Side-chain preferences of a minibinder against a DUF1851 domain protein

A phenylalanine on a strand near the target's C-terminus is the landmark of this site, approached by a helix and both strands of the binder. The target is a DUF1851 domain-containing protein from Weeksellaceae, and the binder is a 71-residue minibinder. All structures and binding effects here are computed and would need confirming by experiment.

Target sequence: MLTTINENWKWKGVNAIKIIDQNDFGNIIFQNIDNSIWRICPEELECIKIAINLEDFNSLKLDNDFIIDWNFEHLVNKCKEEIGNLELNEKYYLIIPAILGGKYETSNISKINFEELISISADLAFQVNNLANGQRIIFKTLNK

Starting binder: NLLDHNSPEALELFRTASRIIIEDASESDSEDNPYANLGKSAEEKRVNKLYRTGGLGATPADRALLRRYEQ

The predicted pose of the binder on its target:
């Protein structure tokens, strides 16, 4: 997974050295080479710094708003009931990412391989990185 | 509009395509392509977070925001 993060998110200037945590929606908390702590959020097409070091992150993870946001408990429970349990190396994901107009509904949620989720979301994130908020965008395909 | 509401056509496109290409609609004839408005603002990110958590921990300001957004 470290190789997958670094290959797909290198355009953000990250160099991940350690995975700290992951959730059932394929969010990742990782330590960067400069000791800063980062979060990948596939459904929002984000990879952002969330703490300046591990000590700062250990304080953050005790915050109730962070815990609620991280666990996805409400949505994960719906997914287990309506879609099914995760197998080894599987994650739930929004088929259409939220930033691209996708909704947090089980009709827009499926299961995917964890590394595929990171690769696909990083590619989409790269494509929209320089686009403005509210900009009208269109979707095309290369292959089926 | 195929993508605004998770249409079956838009879901199938994202589910089956080997890669999705994103283009600025102003540079292309977009009539036959699914489209969306890019939601990068802090306000839209907050709304998405509230939907993600089922509204758990929502403040009065968050609830007012959701009412405006859903108008």
């Amino acid at each position: 997974m470290l190789t997958t993060i670094n290959e797909n998110w290198k355009w953000k200037g990250v160099n991940a050295i350690k995975i700290i945590d992951q959730n059932d929606f394929g969010n990742i908390i990782f330590q960067n080479i400069d000791n800063s702590i980062w979060r990948i959020c596939p459904e929002e097409l984000e990879c952002i710094k969330i703490a300046i070091n591990l000590e700062d992150f250990n304080s953050l993870k005790l915050d109730n708003d962070f815990i609620i946001d991280w666990n996805f408990e409400h949505l994960v429970n719906k997914c287990k009931e309506e879609i099914g349990n995760l197998e080894l190396n599987e994650k739930y994901y929004l088929i259409i990412p939220a930033i691209l107009g996708g909704k947090y509904e089980t009709s827009n949620i499926s299961k995917i391989n964890f590394e595929e989720l990171i690769s696909i979301s990083a590619d989409l994130a790269f494509q929209v990185n320089n686009l403005a908020n509210g900009q009208r965008i269109i979707f095309k395909t290369l292959n089926k | 509009n195929l993508l605004d509401h998770n249409s079956p056509e838009a879901l199938e496109l994202f589910r089956t395509a080997s890669r999705i290409i994103i283009e600025d609609a102003s540079e292309s004839d977009s009539e036959d392509n699914p489209y969306a408005n890019l939601g990068k603002s802090a306000e839209e990110k907050r709304v998405n977070k509230l939907y993600r958590t089922g509204g758990l921990g929502a403040t009065p300001a968050d609830r007012a925001l959701l009412r405006r957004y859903e108008q």

That phenylalanine is F139. The binder's strands pair with the target strand carrying it, helix 1 covers target I95 and I96, and helix 2 faces an acidic patch around target E43 and D69. Each binder mutant is compared with the baseline, the best design so far.

Upon A25W, the complex is predicted to form less readily. In the loop after strand 1, binder A25 makes a backbone hydrogen bond with target R136 and rests against I137. The tryptophan mutant cannot be placed reliably, so its contacts offer no explanation. Alanine stays.

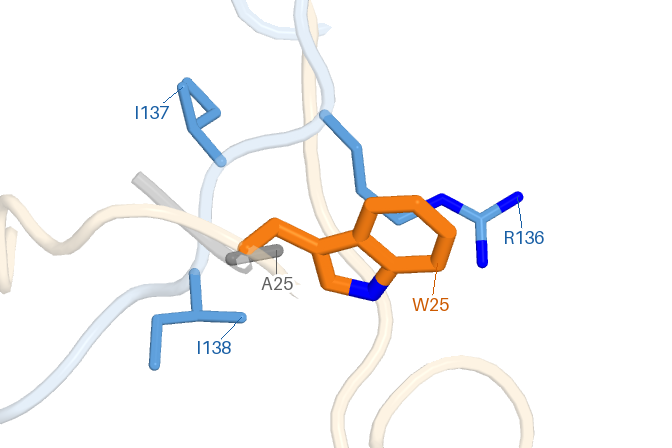
A25W overlaid on the baseline pose near target R136, I137 and I138, with the old side chain gray, the new one orange and target residues blue. The close-ups each come from a single predicted structure, whose polar contacts are dashed; the discussion ignores those that don't recur across predictions.

With L3M and D24N, the binder is expected to perform like the baseline, and neither is kept. Loop position 3 has no lasting target contact either way. In strand 1, asparagine still touches target Q135 but lacks the aspartate's hydrogen bond, suggesting that bond is worth little.

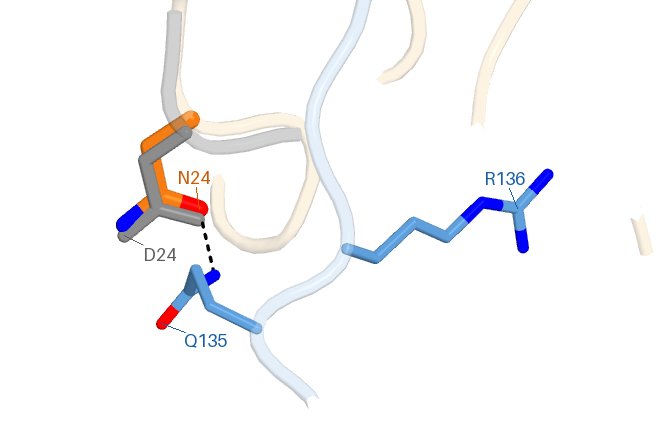
D24N beside target Q135 and R136.

From what the model says, combining K49R and T53A likely diminishes binding severely. On helix 2, K49 lies against target D69 and T53 against target I68, whereas the mutant has no dependable docked position. A bulkier charged group or lost threonine packing could be responsible, but the pair cannot be separated. Both are dropped.

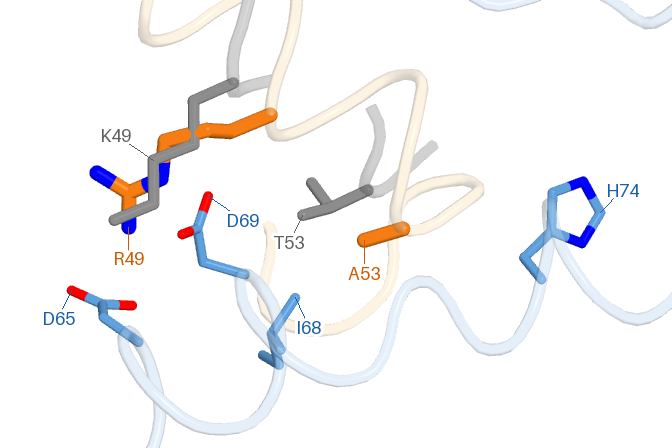
K49R and T53A with target D65, I68, D69 and H74.

P60A is likely a wash in predicted binding, so proline remains. Neither residue engages the target from this helix 3 position. Binder I22 loses its contact with target L100, apparently at little cost.

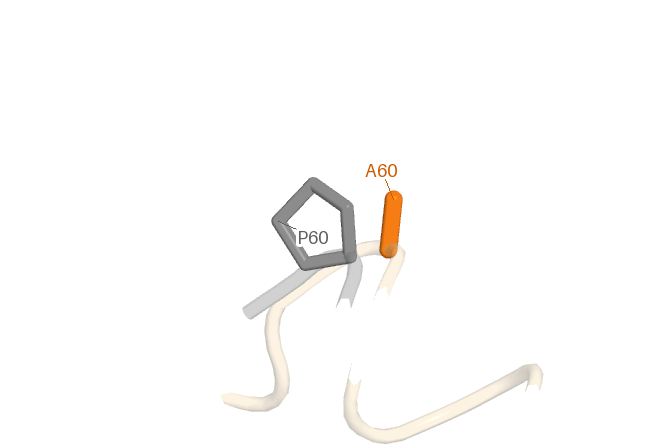
P60A, with no target residue near enough to draw.

The N33E mutant is predicted to bind about as well as the baseline. This loop residue keeps touching target K140 and now reaches I138 too. A glutamate near a lysine might form a salt bridge, but none appears, and the mutation is left out.

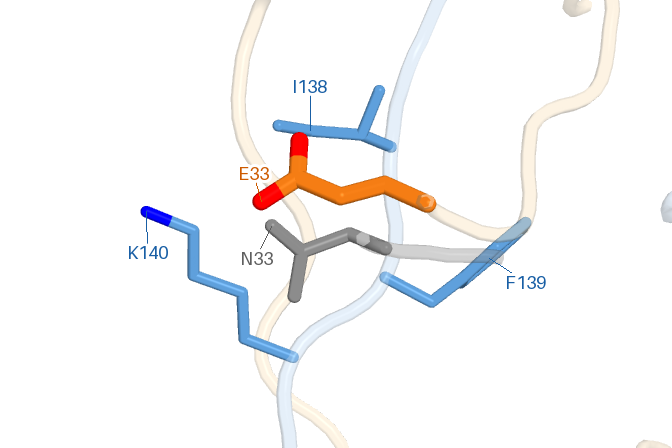
N33E alongside target I138, F139 and K140.

Upon D24P and E44D, the modelled complex forms more readily, and both enter the baseline. Proline trades the hydrogen bond to target Q135 for glancing contacts with L131, Q135, R136 and I137, while binder position 44, in helix 2, grazes target N133 before and after. Binder R52 gains a salt bridge to target E44 and a hydrogen bond to Y104. Proline may stiffen the end of strand 1 usefully, though neither mutation can be credited alone.

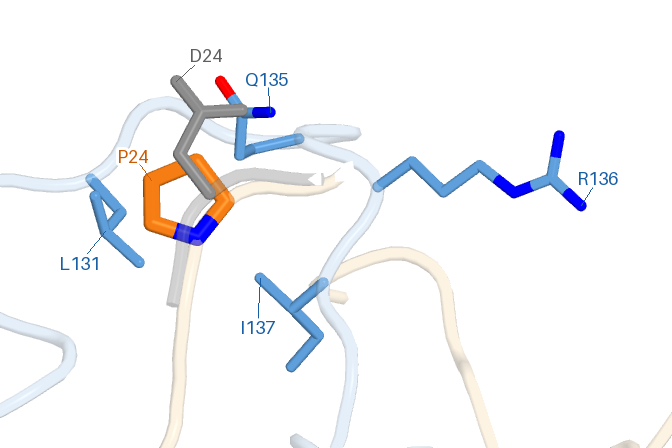
D24P near target L131, Q135, R136 and I137.

With D44P, the binder is predicted to underperform this baseline, so aspartate stays. The faint contact with target N133 disappears, and binder K40 loses its hydrogen bond to the backbone of target N129. Proline lacks an amide hydrogen and restricts the backbone, which may disturb helix 2 and the loop leading into it.

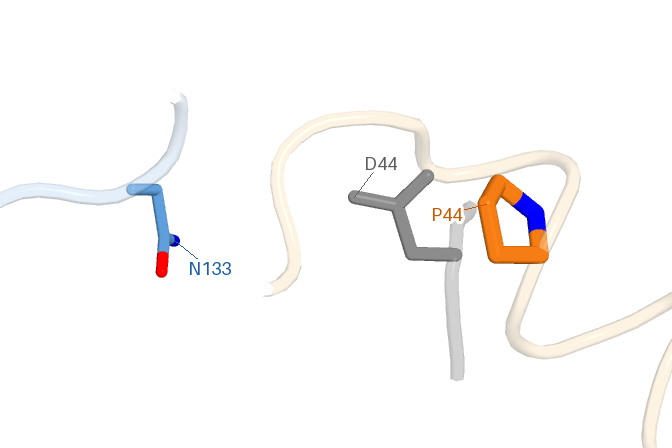
D44P with target N133.

By the model's account, H5V likely enhances binding, and it is carried forward. Histidine in this N-terminal loop hydrogen-bonds to the backbone of target G101. Valine gives up that bond, stays against G101 and adds contacts with target I96 and F139. A compact nonpolar group seems to suit these greasy neighbours better than a polar ring.

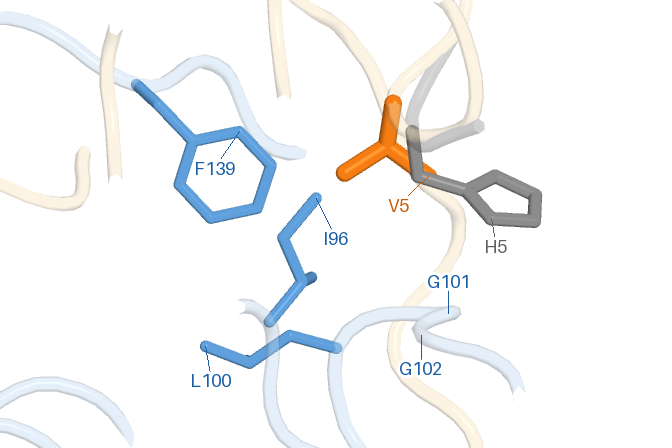
H5V among target I96, L100, G101 and F139.

L38V is likely a setback for computed affinity. From strand 2, leucine reaches target I99, V128 and L131. Valine preserves the backbone pairing with target G134 and Q135 and touches L131 and I137, but lets go of I99 and V128. It is probably too short for this hydrophobic recess, and leucine is retained.

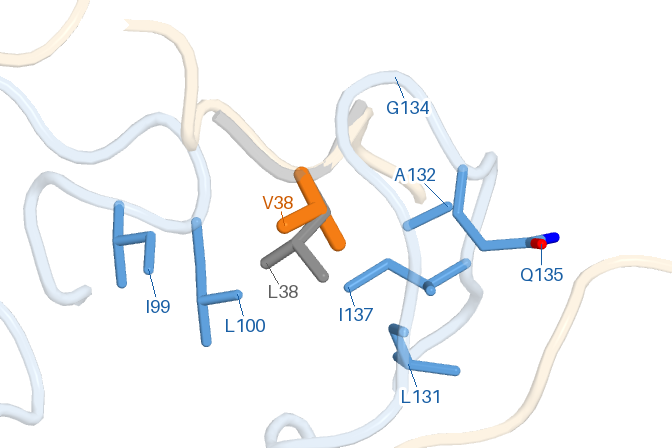
L38V with target I99, L131, G134, Q135 and I137.

The V5Y mutant is expected to bind less avidly than the baseline, so valine remains. Tyrosine keeps the contacts with target I96, G101 and F139 and adds L100, while binder I22 loses its packing against target Q127. The local contacts do not explain the decline, although both rings tried here rank below valine, hinting at a size preference.

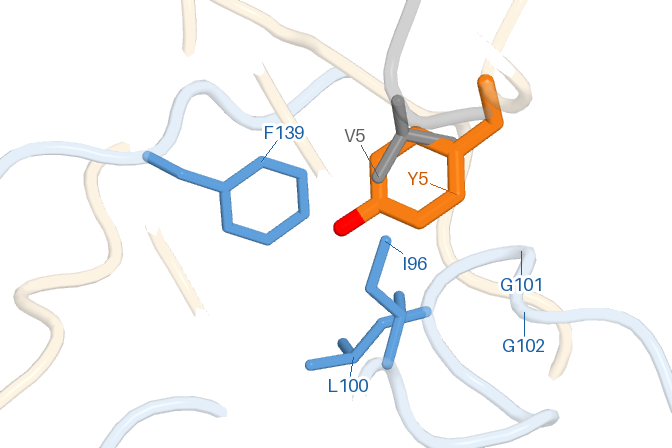
V5Y among target I96, L100, G101 and F139.

Upon N48R, the complex is computed to form more readily, and arginine joins the baseline. Asparagine on helix 2 simply leans against target E44. Arginine forms a salt bridge with it and extends to target A98 and I99. Its charge and length plausibly outweigh losses elsewhere, including the backbone bond from binder G39 to target I99.

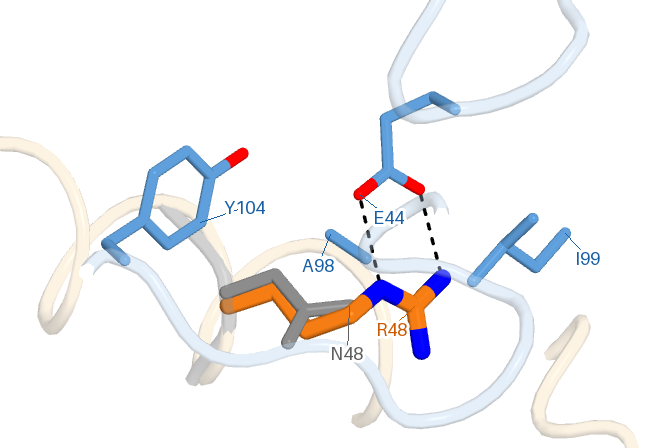
N48R with target E44, A98, I99 and Y104.

With A25W and S41Q together, predicted performance matches the baseline, and neither is adopted. Tryptophan keeps the backbone bond to target R136 and spreads onto I137 and I138. Glutamine, in the loop before helix 2, retains the backbone bond to target N133 and adds packing there. So tryptophan can be accommodated at 25, but whether S41Q or the intervening mutations make the difference from its earlier showing is unresolved.

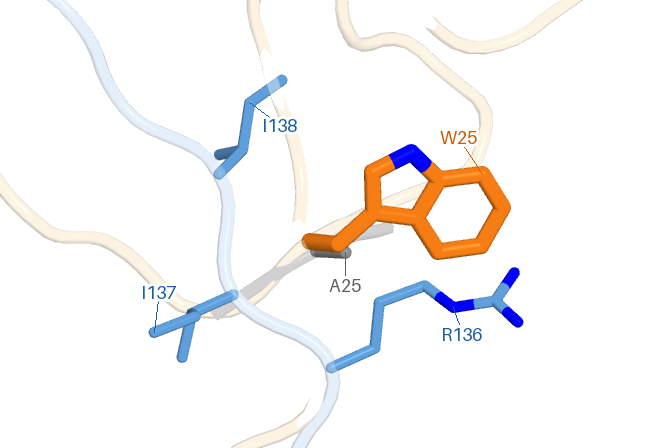
A25W beside target R136, I137 and I138.

The model indicates that R48Y with R52E likely diminishes binding greatly. The arginines form salt bridges with target E43, E44 and D69. In the mutant these are gone and the pose shifts, leaving Y48 against target L75 and E52 against target H74. Removing positive charge and adding an acid opposite an acidic patch is the probable cause, with each mutation's share unknown. Both arginines stay.

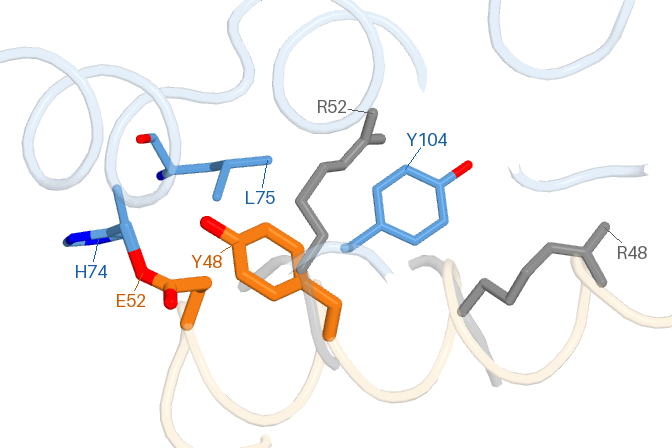
R48Y and R52E near target H74, L75 and Y104, with the baseline overlaid on the mutant's pose.

K40H is likely a setback in predicted binding and is not kept. From the loop after strand 2, lysine hydrogen-bonds to the backbone of target V128, N129 and L131. Histidine holds only the existing contacts with target N133, presumably because its short ring cannot replace a long-reaching ammonium group among those carbonyls.

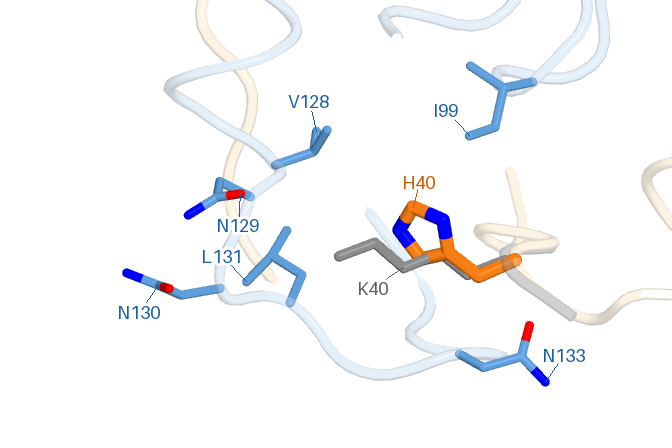
K40H with target V128, N129, L131 and N133.

The R52Y mutant is predicted to bind less avidly than the baseline. Tyrosine still lies against target F72 and Y104, and adds contact with L75 and a hydrogen bond to the F72 backbone. However, the salt bridges to target E43 and D69 vanish, as does the one from binder R46 to target D65. Packing appears a poor substitute for charge here, so arginine remains.

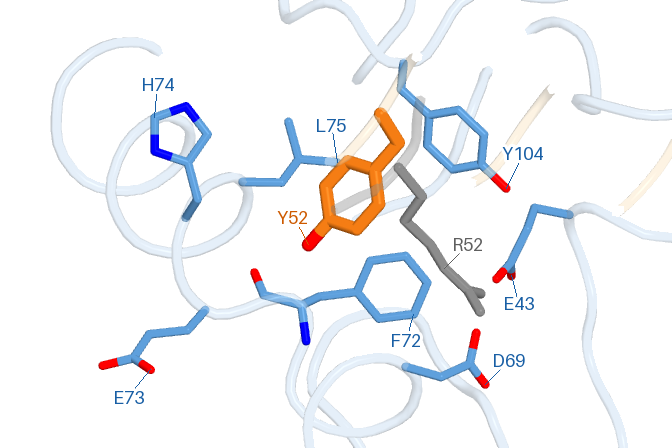
R52Y among target E43, D69, F72, L75 and Y104.

Upon R15L, the modelled complex forms far less readily, and the mutation is rejected. Arginine on helix 1 lies over target I95, whereas leucine meets target Y93 and I120 in a rearranged pose, and binder V5 and N6 lose their hold on target G101. Why this mutation moves so much is unclear from the contacts.

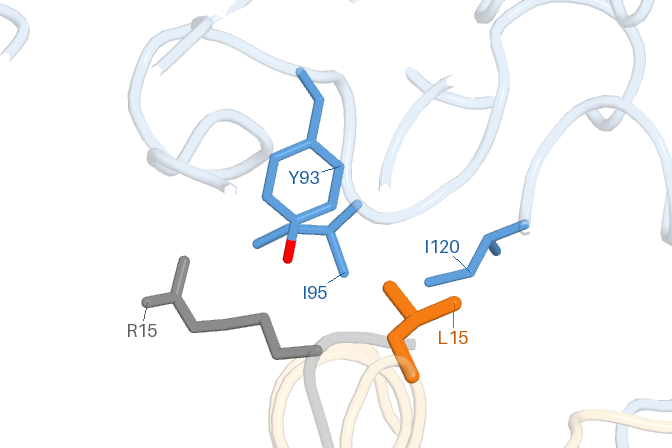
R15L near target Y93, I95 and I120, with the baseline overlaid on the mutant's pose.

The best design of the series carries H5V, D24P, E44D and N48R. It ranks far above the start in predicted binding, and its interface is modelled with confidence.

Its sequence: NLLDVNSPEALELFRTASRIIIEPASESDSEDNPYANLGKSAEDKRVRKLYRTGGLGATPADRALLRRYEQ

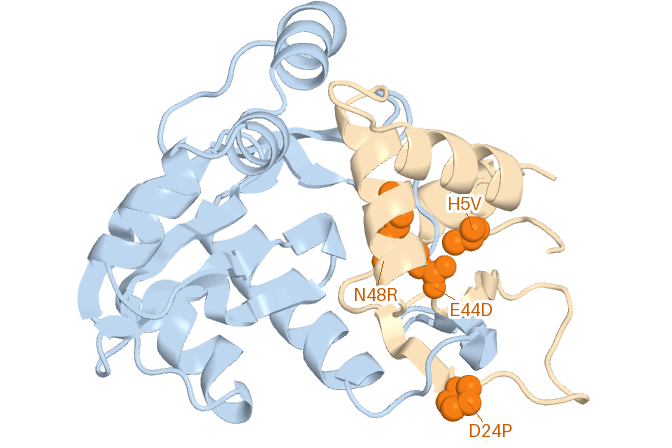
The whole final complex, with the target pale blue, the binder pale orange and side chains that differ from the start as orange spheres.

For this target, the predictions favor a binder that pairs its backbone along target G134 to K140 and surrounds that strand with nonpolar side chains. Binder F14, I20 and I22 all meet target F139, though none is varied here. Binder position 5 does better with compact valine than with histidine or tyrosine, and 38 with leucine's reach than with valine. Lysine is preferred at 40, where it bonds to target backbone carbonyls, and arginine at 15, over target I95. Proline at 24 and aspartate at 44 are supported as a pair.

On helix 2, the predictions favor long, positive side chains facing the target's acids, especially binder R48 and R52, with K49 and T53 left in place. They argue against removing or reversing that charge, against proline at binder position 44, and against adding aromatic bulk at 5 or 25 merely to gain contacts.